Engineer: The target is a bacterial glutathione-specific gamma-glutamylcyclotransferase.

Target sequence: MLWVFAYGSLMFRPAFPFAAREPAFIEGFERRFWQGSTDHRGVPGAPGRVVTLMPSAGARCFGVAFGVADADASTVLDGLDFRERGGYSRLELPLLRTSDSTLVSTGLVYVANPDNENWLGPATIDDIAMQVRTSVGPSGRNVDYVIGVARALVDIGAVDEHVFDIADRAEPGWRIPARHTARDASAGCALVA

Starting minibinder: MVEELSEEEARELFLKHFEKYVEENGYDRENYTEQWLEKYFKLFKEYRSEGGDLDLFFALFFR

Predicted structure:
């Protein structure tokens, strides 16, 4: 079984066939809205913000581990590698089960390299939230991406202050569901961020 | 050998799936520039040329 760690839109829109799903975390990384989006959640010259991972000793990053059946593994791996060309690195990391910290498996994690063509880098929570509130791309509002990530974390019982602080500022009241149709918000950001 | 799609046929297939994606999600077709379409059509052609699974392409990029 091929394991893939989702920490962005893939948590709620994996886009590939899977046989297993486990709430999980990785160690030594933290999630940051430091990667730009010029073709889904923003446009060239006015990018949106999506997530990547940054090394951080002692940190944990919560997400979802997806297990892909062996029959599908080669196809899914090739598709993900193709999709993440041009600025992402594929890592293999221990994926730990959120409930008891036991090993699920070693799995794939795609991380945007700093200084890639769409790298935006660090900014304050307020600046990120303002950019998120005002960015719109062909695939919808950047806010919808952020709320999708935030709700996926709540659904697995995880906390991420960086994500939640941005979501709180970008769309106050996001925790209270207006409707049960969050899939519409995530459709255009199925790619790993 | 001769069953590969022509570029025109490939573009028609790509646009068909793109238009379905826009309609199903309620997006505004006018937000998608010709530059955006050409970029993603180029990605579609590259994916095909490497033997990629076309159904997976549409799931990964238009889902």
């Amino acid at each position: 079984m091929l394991w893939v760690f989702a920490y962005g839109s893939l948590m709620f829109r994996p886009a590939f066939p899977f046989a297993a799903r486990e709430p999980a975390f990785i160690e030594g990384f933290e999630r940051r809205f430091w990667q730009g989006s010029t073709d889904h959640r923003g446009v060239p010259g006015a990018p949106g913000r999506v997530v990547t991972l940054m090394p951080s000793a002692g940190a944990r990053c919560f997400g979802v581990a997806f297990g892909v059946a062996d029959a599908d593994a080669s196809t899914v791996l090739d598709g993900l590698d193709f999709r993440e060309r041009g600025g992402y690195s594929r890592l293999e990391l221990p994926l730990l089960r959120t409930s008891d910290s036991t090993l699920v498996s070693t799995g794939l994690v795609y991380v945007a390299n700093p200084d890639n063509e769409n790298w935006l880098g660090p900014a304050t929570i307020d600046d990120i939230a303002m950019q998120v509130r005002t960015s719109v791309g062909p695939s919808g509002r950047n806010v919808d991406y952020v709320i999708g990530v935030a709700r996926a974390l709540v659904d697995i019982g995880a906390v991420d202050e960086h994500v939640f602080d941005i979501a709180d500022r970008a769309e106050p009241g996001w925790r209270i569901p207006a409707r049960h149709t969050a899939r519409d918000a995530s459709a255009g950001c199925a790619l790993v961020a | 050998m001769v069953e590969e799609l022509s570029e025109e046929e490939a573009r028609e297939l790509f646009l068909k799936h793109f238009e379905k994606y826009v309609e199903e999600n309620g997006y505004d077709r006018e937000n998608y520039t010709e530059q955006w379409l050409e970029k993603y059509f180029k990605l579609f052609k590259e994916y095909r040329s490497e033997g990629g699974d076309l159904d997976l392409f549409f799931a990964l990029f238009f889902r």

All structures and changes in binding here are computed, not measured.

The binder's K39 forms a salt bridge with target D39. Would swapping the starting design, our first reference, for the K39L variant improve binding?

Analyst: No, the prediction is a setback, and no reliable pose emerges. Leucine cannot pair with the aspartate's charge, which probably explains the loss. K39 stays.

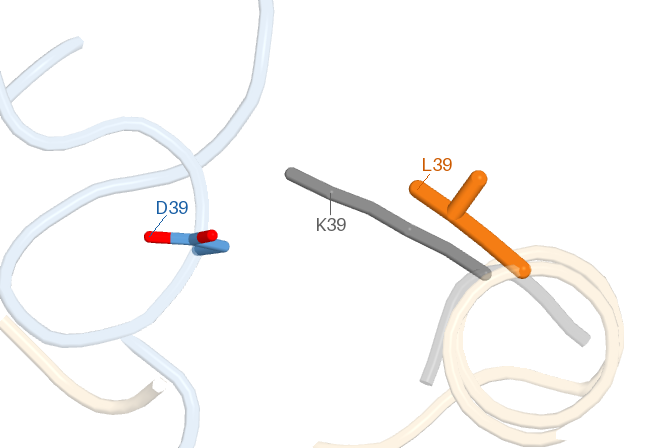
K39L overlaid on the reference pose near target D39, with the old side chain gray, the new one orange and target residues blue. Dashes in these pictures mark polar contacts in a single prediction; the text goes by what most predictions agree on, which may be fewer bonds.

Engineer: Binder Y27, in a loop, rests against target S139 and hydrogen-bonds to its backbone. Assume Y27R is introduced. Is binding predicted to drop?

Analyst: No, it's predicted to stay level, so the reference stands. Arginine keeps both interactions but sits near the like-charged target R41. Elsewhere, binder N25 gains a hydrogen bond to target R13 and binder L56 loses contact with target T75, so the effects may cancel.

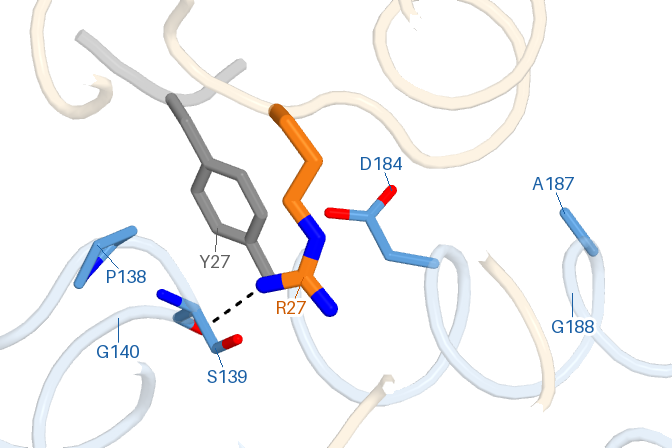
Y27R beside target P138, S139 and G140.

Engineer: Binder N31 grazes target P138. In helix 2, W36 and Y40 hydrogen-bond to target D39, Y40 also to target H40, and L43 lies against target F82. Would N31L+W36N+Y40I+L43M bind more weakly than the reference, or more strongly?

Analyst: More weakly, by prediction, with no dependable pose. Losing the aromatic hydrogen-bond donors at D39 is a plausible cause, though no single edit can be blamed. None is kept.

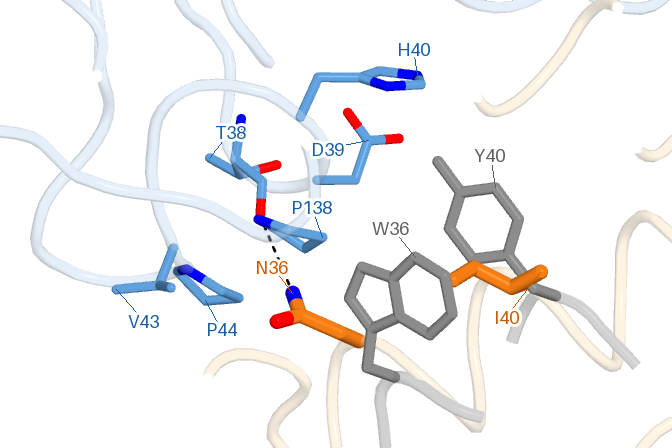
W36N and Y40I near target D39, H40 and P138.

Engineer: Binder L60, in helix 3, nestles against target G79 and R83. Is L60K an upgrade or a downgrade?

Analyst: A predicted downgrade, and the binder's placement becomes uncertain. Pressing a charge against this target helix, near an arginine, is probably costly.

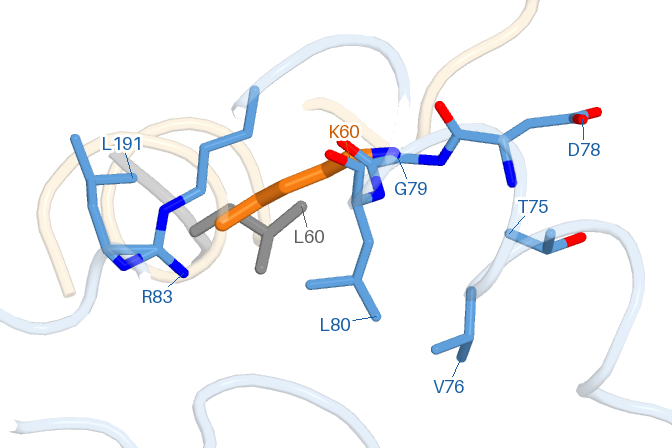
L60K overlaid on the reference pose near target G79, L80 and R83.

Engineer: What is the net effect of L60E, which gives that same position the opposite charge?

Analyst: A net loss in predicted binding, again without a trustworthy pose. Since both charges fare worse, the site likely prefers a nonpolar side chain, which sheds its water more cheaply. L60 stays.

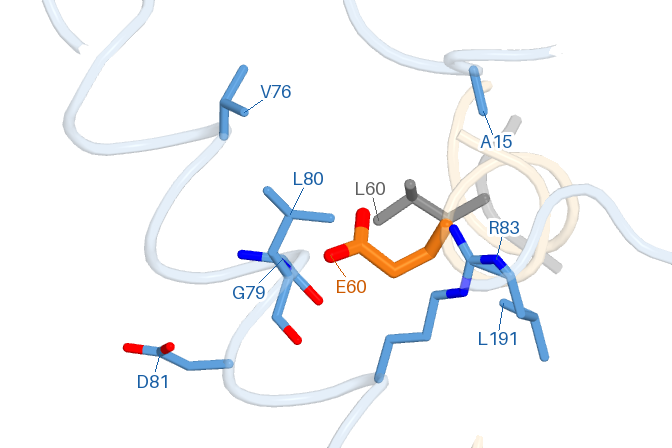
L60E overlaid on the reference pose near target A15, G79 and R83.

Engineer: Binder L43 leans on target F82. How would you characterise the impact of L43K on the bound state?

Analyst: It's predicted to be greatly stabilised, and this variant becomes the reference. The lysine only brushes F82, so its own contacts don't explain the gain. Binder Y21 gains a hydrogen bond to target R13, while binder R63 meets target H40 and bonds through its backbone to target R41. Binder Y27, L56 and L60 lose some packing. The interface may be settling differently.

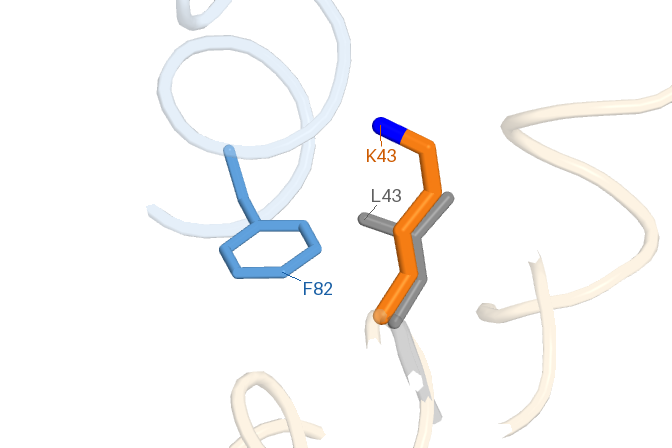
L43K beside target F82.

Engineer: Binder N31 skims target P138, and G52 has no steady contact. Binder Y47 touches target F82, while F61 touches target F82 and R83 and makes a backbone hydrogen bond to target H40. Would switching to N31A+Y47W+G52L+F61M improve binding?

Analyst: Yes, a predicted improvement, and all four edits carry forward. A31 sits against target P138, W47 covers target G79 and F82, L52 reaches target D78, and M61 keeps the phenylalanine's contacts. Binder L56 and L60 also gain packing. Broader nonpolar contact may be responsible, but the credit can't be divided.

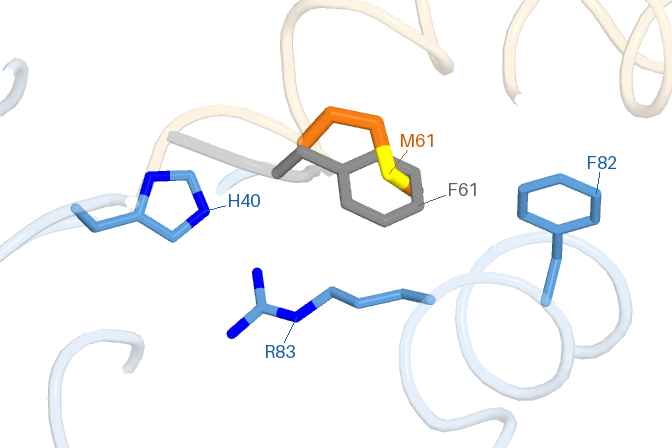
F61M among target H40, F82 and R83.

Engineer: Binder A31 touches target P138, E46 touches target F82, and F58 grazes target R13. The binder's last residue, R63, contacts target H40, R41 and R83 and forms a salt bridge with target E84. Assume A31F+E46Y+F58W+R63Q is introduced. Is binding predicted to drop?

Analyst: Yes, it's predicted to drop sharply, leaving no reliable pose. Glutamine cannot keep the salt bridge, and the larger rings may crowd the interface, but these causes can't be separated. The reference holds.

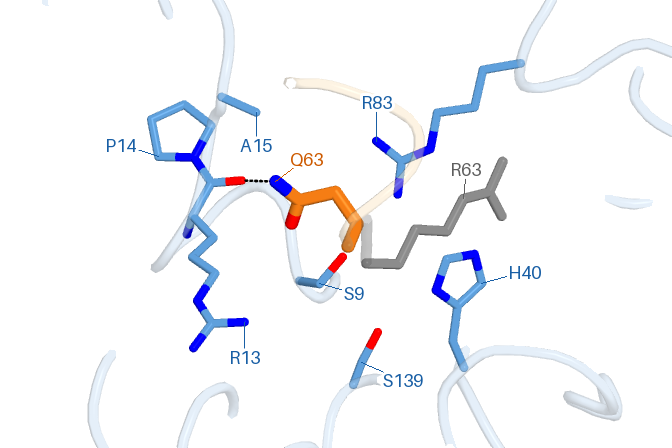
R63Q near target R13, H40 and R83.

Engineer: L52G+A59F+L60I+R63F also replaces that arginine. Binder L52 touches target D78, A59 contacts target R13 and A15, and L60 sits among target A15, G79, L80 and R83. Would this variant bind more weakly or more strongly?

Analyst: Far more weakly, the prediction says, so it is set aside. With no credible pose, the cause is unclear. Possibilities include the lost charge at binder position 63, lost packing at 52 and a poor fit at 59 or 60.

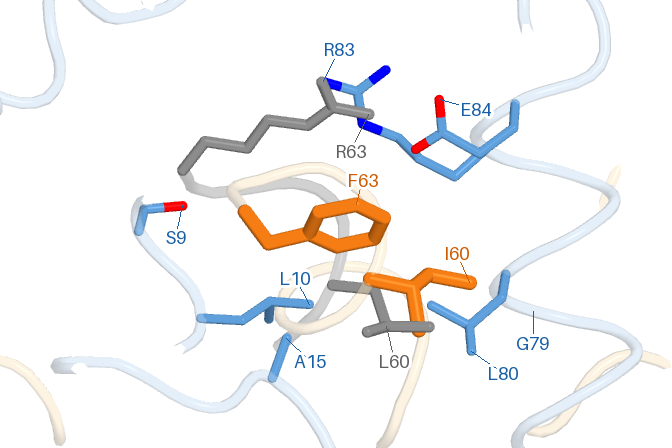
R63F and L60I near target A15, G79, R83 and E84.

Engineer: Binder Y32, in a loop, lies on target P138 and hydrogen-bonds to its backbone. Is Y32F an upgrade or a downgrade?

Analyst: A predicted upgrade, and the new reference. The ring stays on the proline without the hydrogen bond, suggesting the hydroxyl wasn't repaying the cost of leaving water. Binder R63 also gains a hydrogen bond to target Y88, and L60 trades packing against target R83 for target F16.

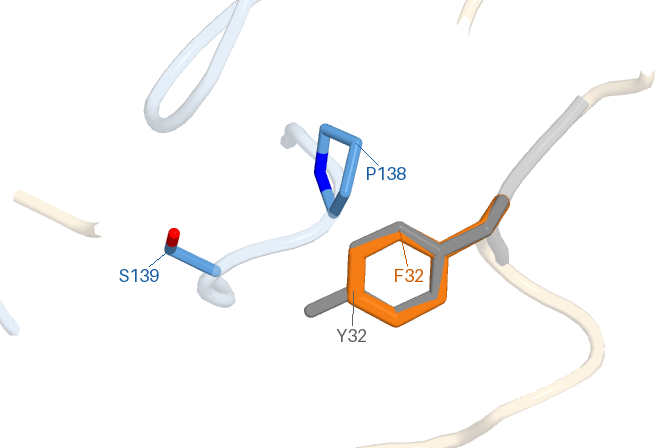
Y32F beside target P138 and S139.

Engineer: Binder R63 now contacts target H40, R41, R83, E84, Y88 and S139. What is the net effect of R63T alone?

Analyst: A net loss in computed binding. Threonine touches target R13 and hydrogen-bonds to target R83, but the E84 salt bridge and most other partners are gone. Arginine's reach and charge appear useful here despite the nearby positive R83, and it stays.

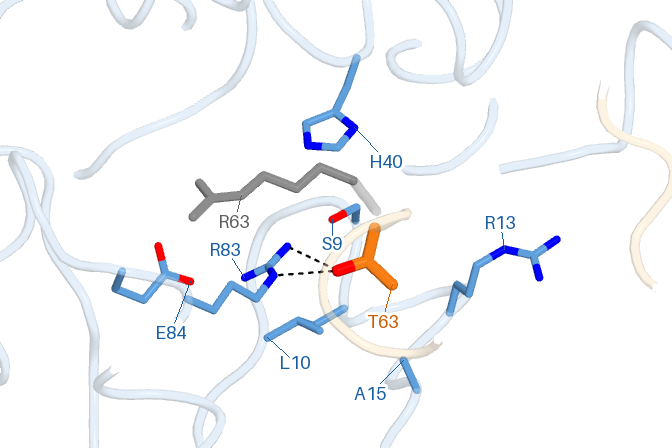
R63T among target R13, H40, R83 and E84.

Engineer: Binder E46, in helix 2, touches target F82 and forms a salt bridge with target R85. How does E46V affect the bound state?

Analyst: It's essentially unaltered in the prediction. Valine keeps the F82 contact and loses the salt bridge, which suggests that this charge pair contributes little. The reference keeps E46.

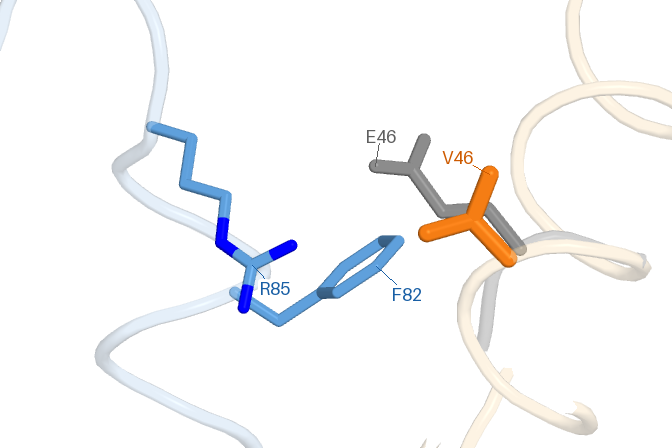
E46V beside target F82 and R85.

Engineer: Binder W47 spans target G79 and F82. Would swapping the reference for the W47V variant improve binding?

Analyst: No, it's modelled as a lateral change, so W47 stays. Valine retains only F82. Binder F57 now meets that ring too, and Y27 replaces Y21 in bonding to target R13, among other shifts. Such adjustments may make up for the smaller side chain.

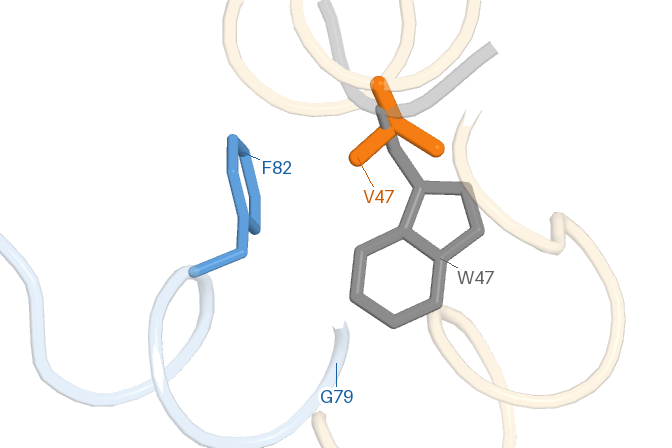
W47V beside target G79 and F82.

Engineer: Assume E46D shortens the binder glutamate that contacts target F82 and R85. Is binding predicted to drop?

Analyst: No, it's predicted to hold level, and the reference is unchanged. Like valine, aspartate touches F82 without bridging to R85, further evidence that this bridge is dispensable.

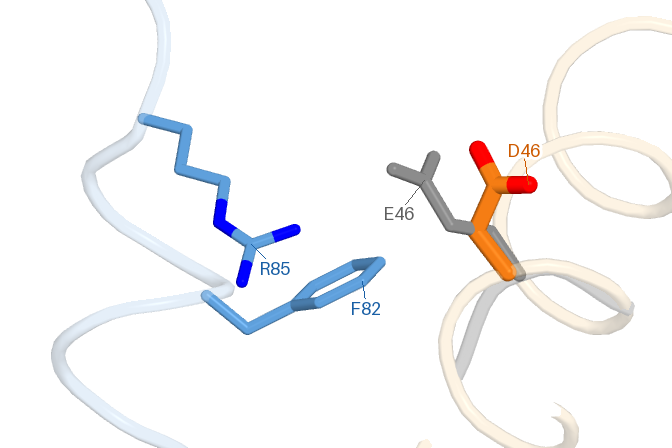
E46D beside target F82 and R85.

Engineer: Binder F62, in the tail, hydrogen-bonds through its backbone to target R13. Would F62I bind more weakly or more strongly?

Analyst: More strongly, by prediction, and it becomes the reference. Isoleucine keeps the same bond, so its own contacts offer no explanation. It may reposition the tail, since binder R63 gains a backbone hydrogen bond to target H40 while losing its bond to target Y88. Binder Y40 also stops packing against H40.

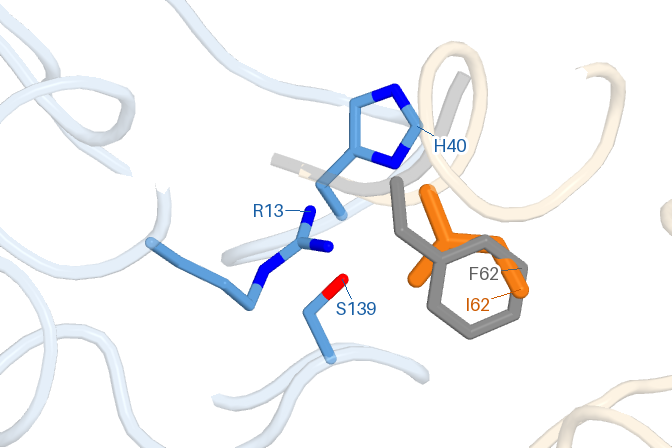
F62I near target R13, H40 and S139.

Engineer: Binder D53, in a loop, only skims target T75. Is D53H an upgrade or a downgrade?

Analyst: Neither; a sideways move is predicted, and the edit isn't kept. Histidine sits more fully against T75, while binder E46 loses its salt bridge to target R85. The extra contact seems to add little.

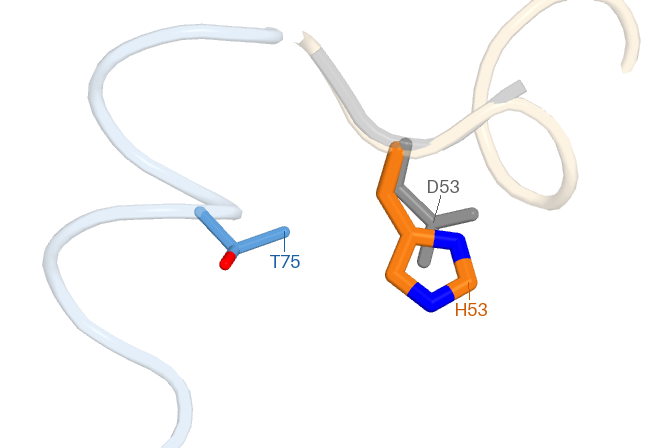
D53H beside target T75.

Engineer: Binder W36 contacts target D39 and P138, and E46 contacts target F82 and R85. Binder L60 lies against target A15, F16 and G79, while R63 engages target H40, R41, R83 and E84. What is the net effect of W36H+E46D+L60M+R63W?

Analyst: A large net loss in predicted binding, with no dependable pose, so the reference stands. E46D alone is neutral in an earlier reference, which points toward the other edits. Removing R63 is a reasonable suspect, but this variant doesn't isolate it.

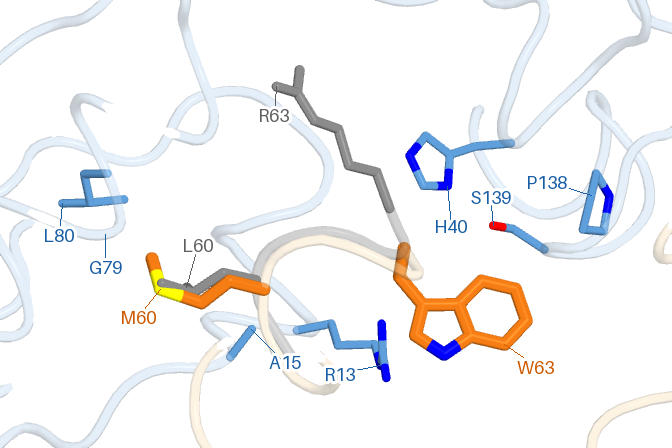
R63W and L60M near target R13, A15, H40 and G79.

Engineer: Binder Y40 rests against target D39 and hydrogen-bonds to it. How would you characterise the impact of Y40H?

Analyst: The bound state is predicted to be strongly destabilised, so Y40 stays. The binder's new histidine still touches D39 but makes no hydrogen bond. Tyrosine's longer reach probably places a donor where the aspartate needs one.

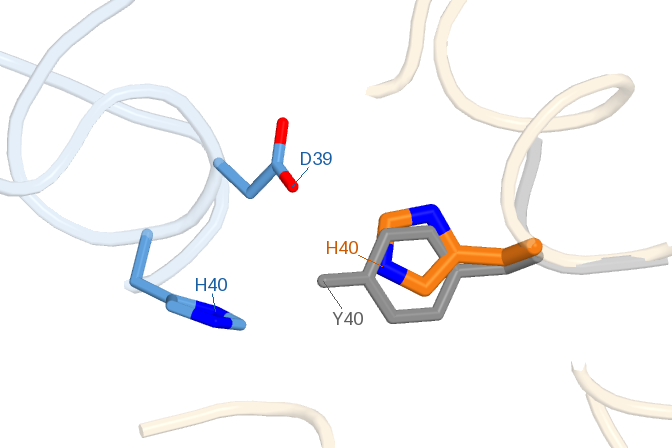
The binder edit Y40H beside target D39 and H40.

Engineer: Which design comes out best overall?

Analyst: The one carrying N31A+Y32F+L43K+Y47W+G52L+F61M+F62I. It is predicted to bind far better than the starting design, and its interface is modelled with confidence.

Final sequence: MVEELSEEEARELFLKHFEKYVEENGYDREAFTEQWLEKYFKKFKEWRSEGLDLDLFFALMIR

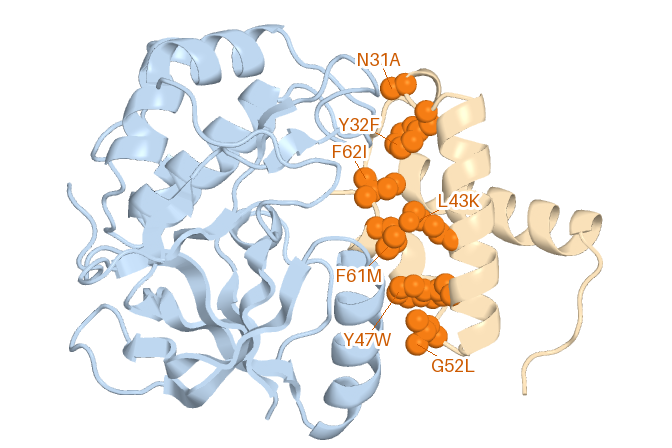
The final complex, with the target pale blue, the binder pale orange and side chains that differ from the start as orange spheres.

Engineer: What does this target want from a binder?

Analyst: Around target D39, the predictions favor a positive charge at binder position 39 and a long hydrogen-bond donor, tyrosine, at 40. Binder W36 bonds to the backbone there too, though it is never edited alone. Against target P138, they prefer phenylalanine to tyrosine at binder position 32.

Along the target helix bearing G79 and F82, they favor nonpolar leucine at binder position 60 and, for reasons the contacts leave unclear, lysine over leucine at 43. Binder W47, L52 and M61 line this helix, but their predicted benefit is seen only as a group with A31. Positions 46, 47 and 53 tolerate the single substitutions tried.

In the binder's tail, they favor isoleucine at 62 and arginine at 63, with the backbone bonding to target R13, H40 and R41 and the arginine pairing with target E84. They argue against a charge at binder position 60, leucine at 39, histidine at 40, and giving up the terminal arginine.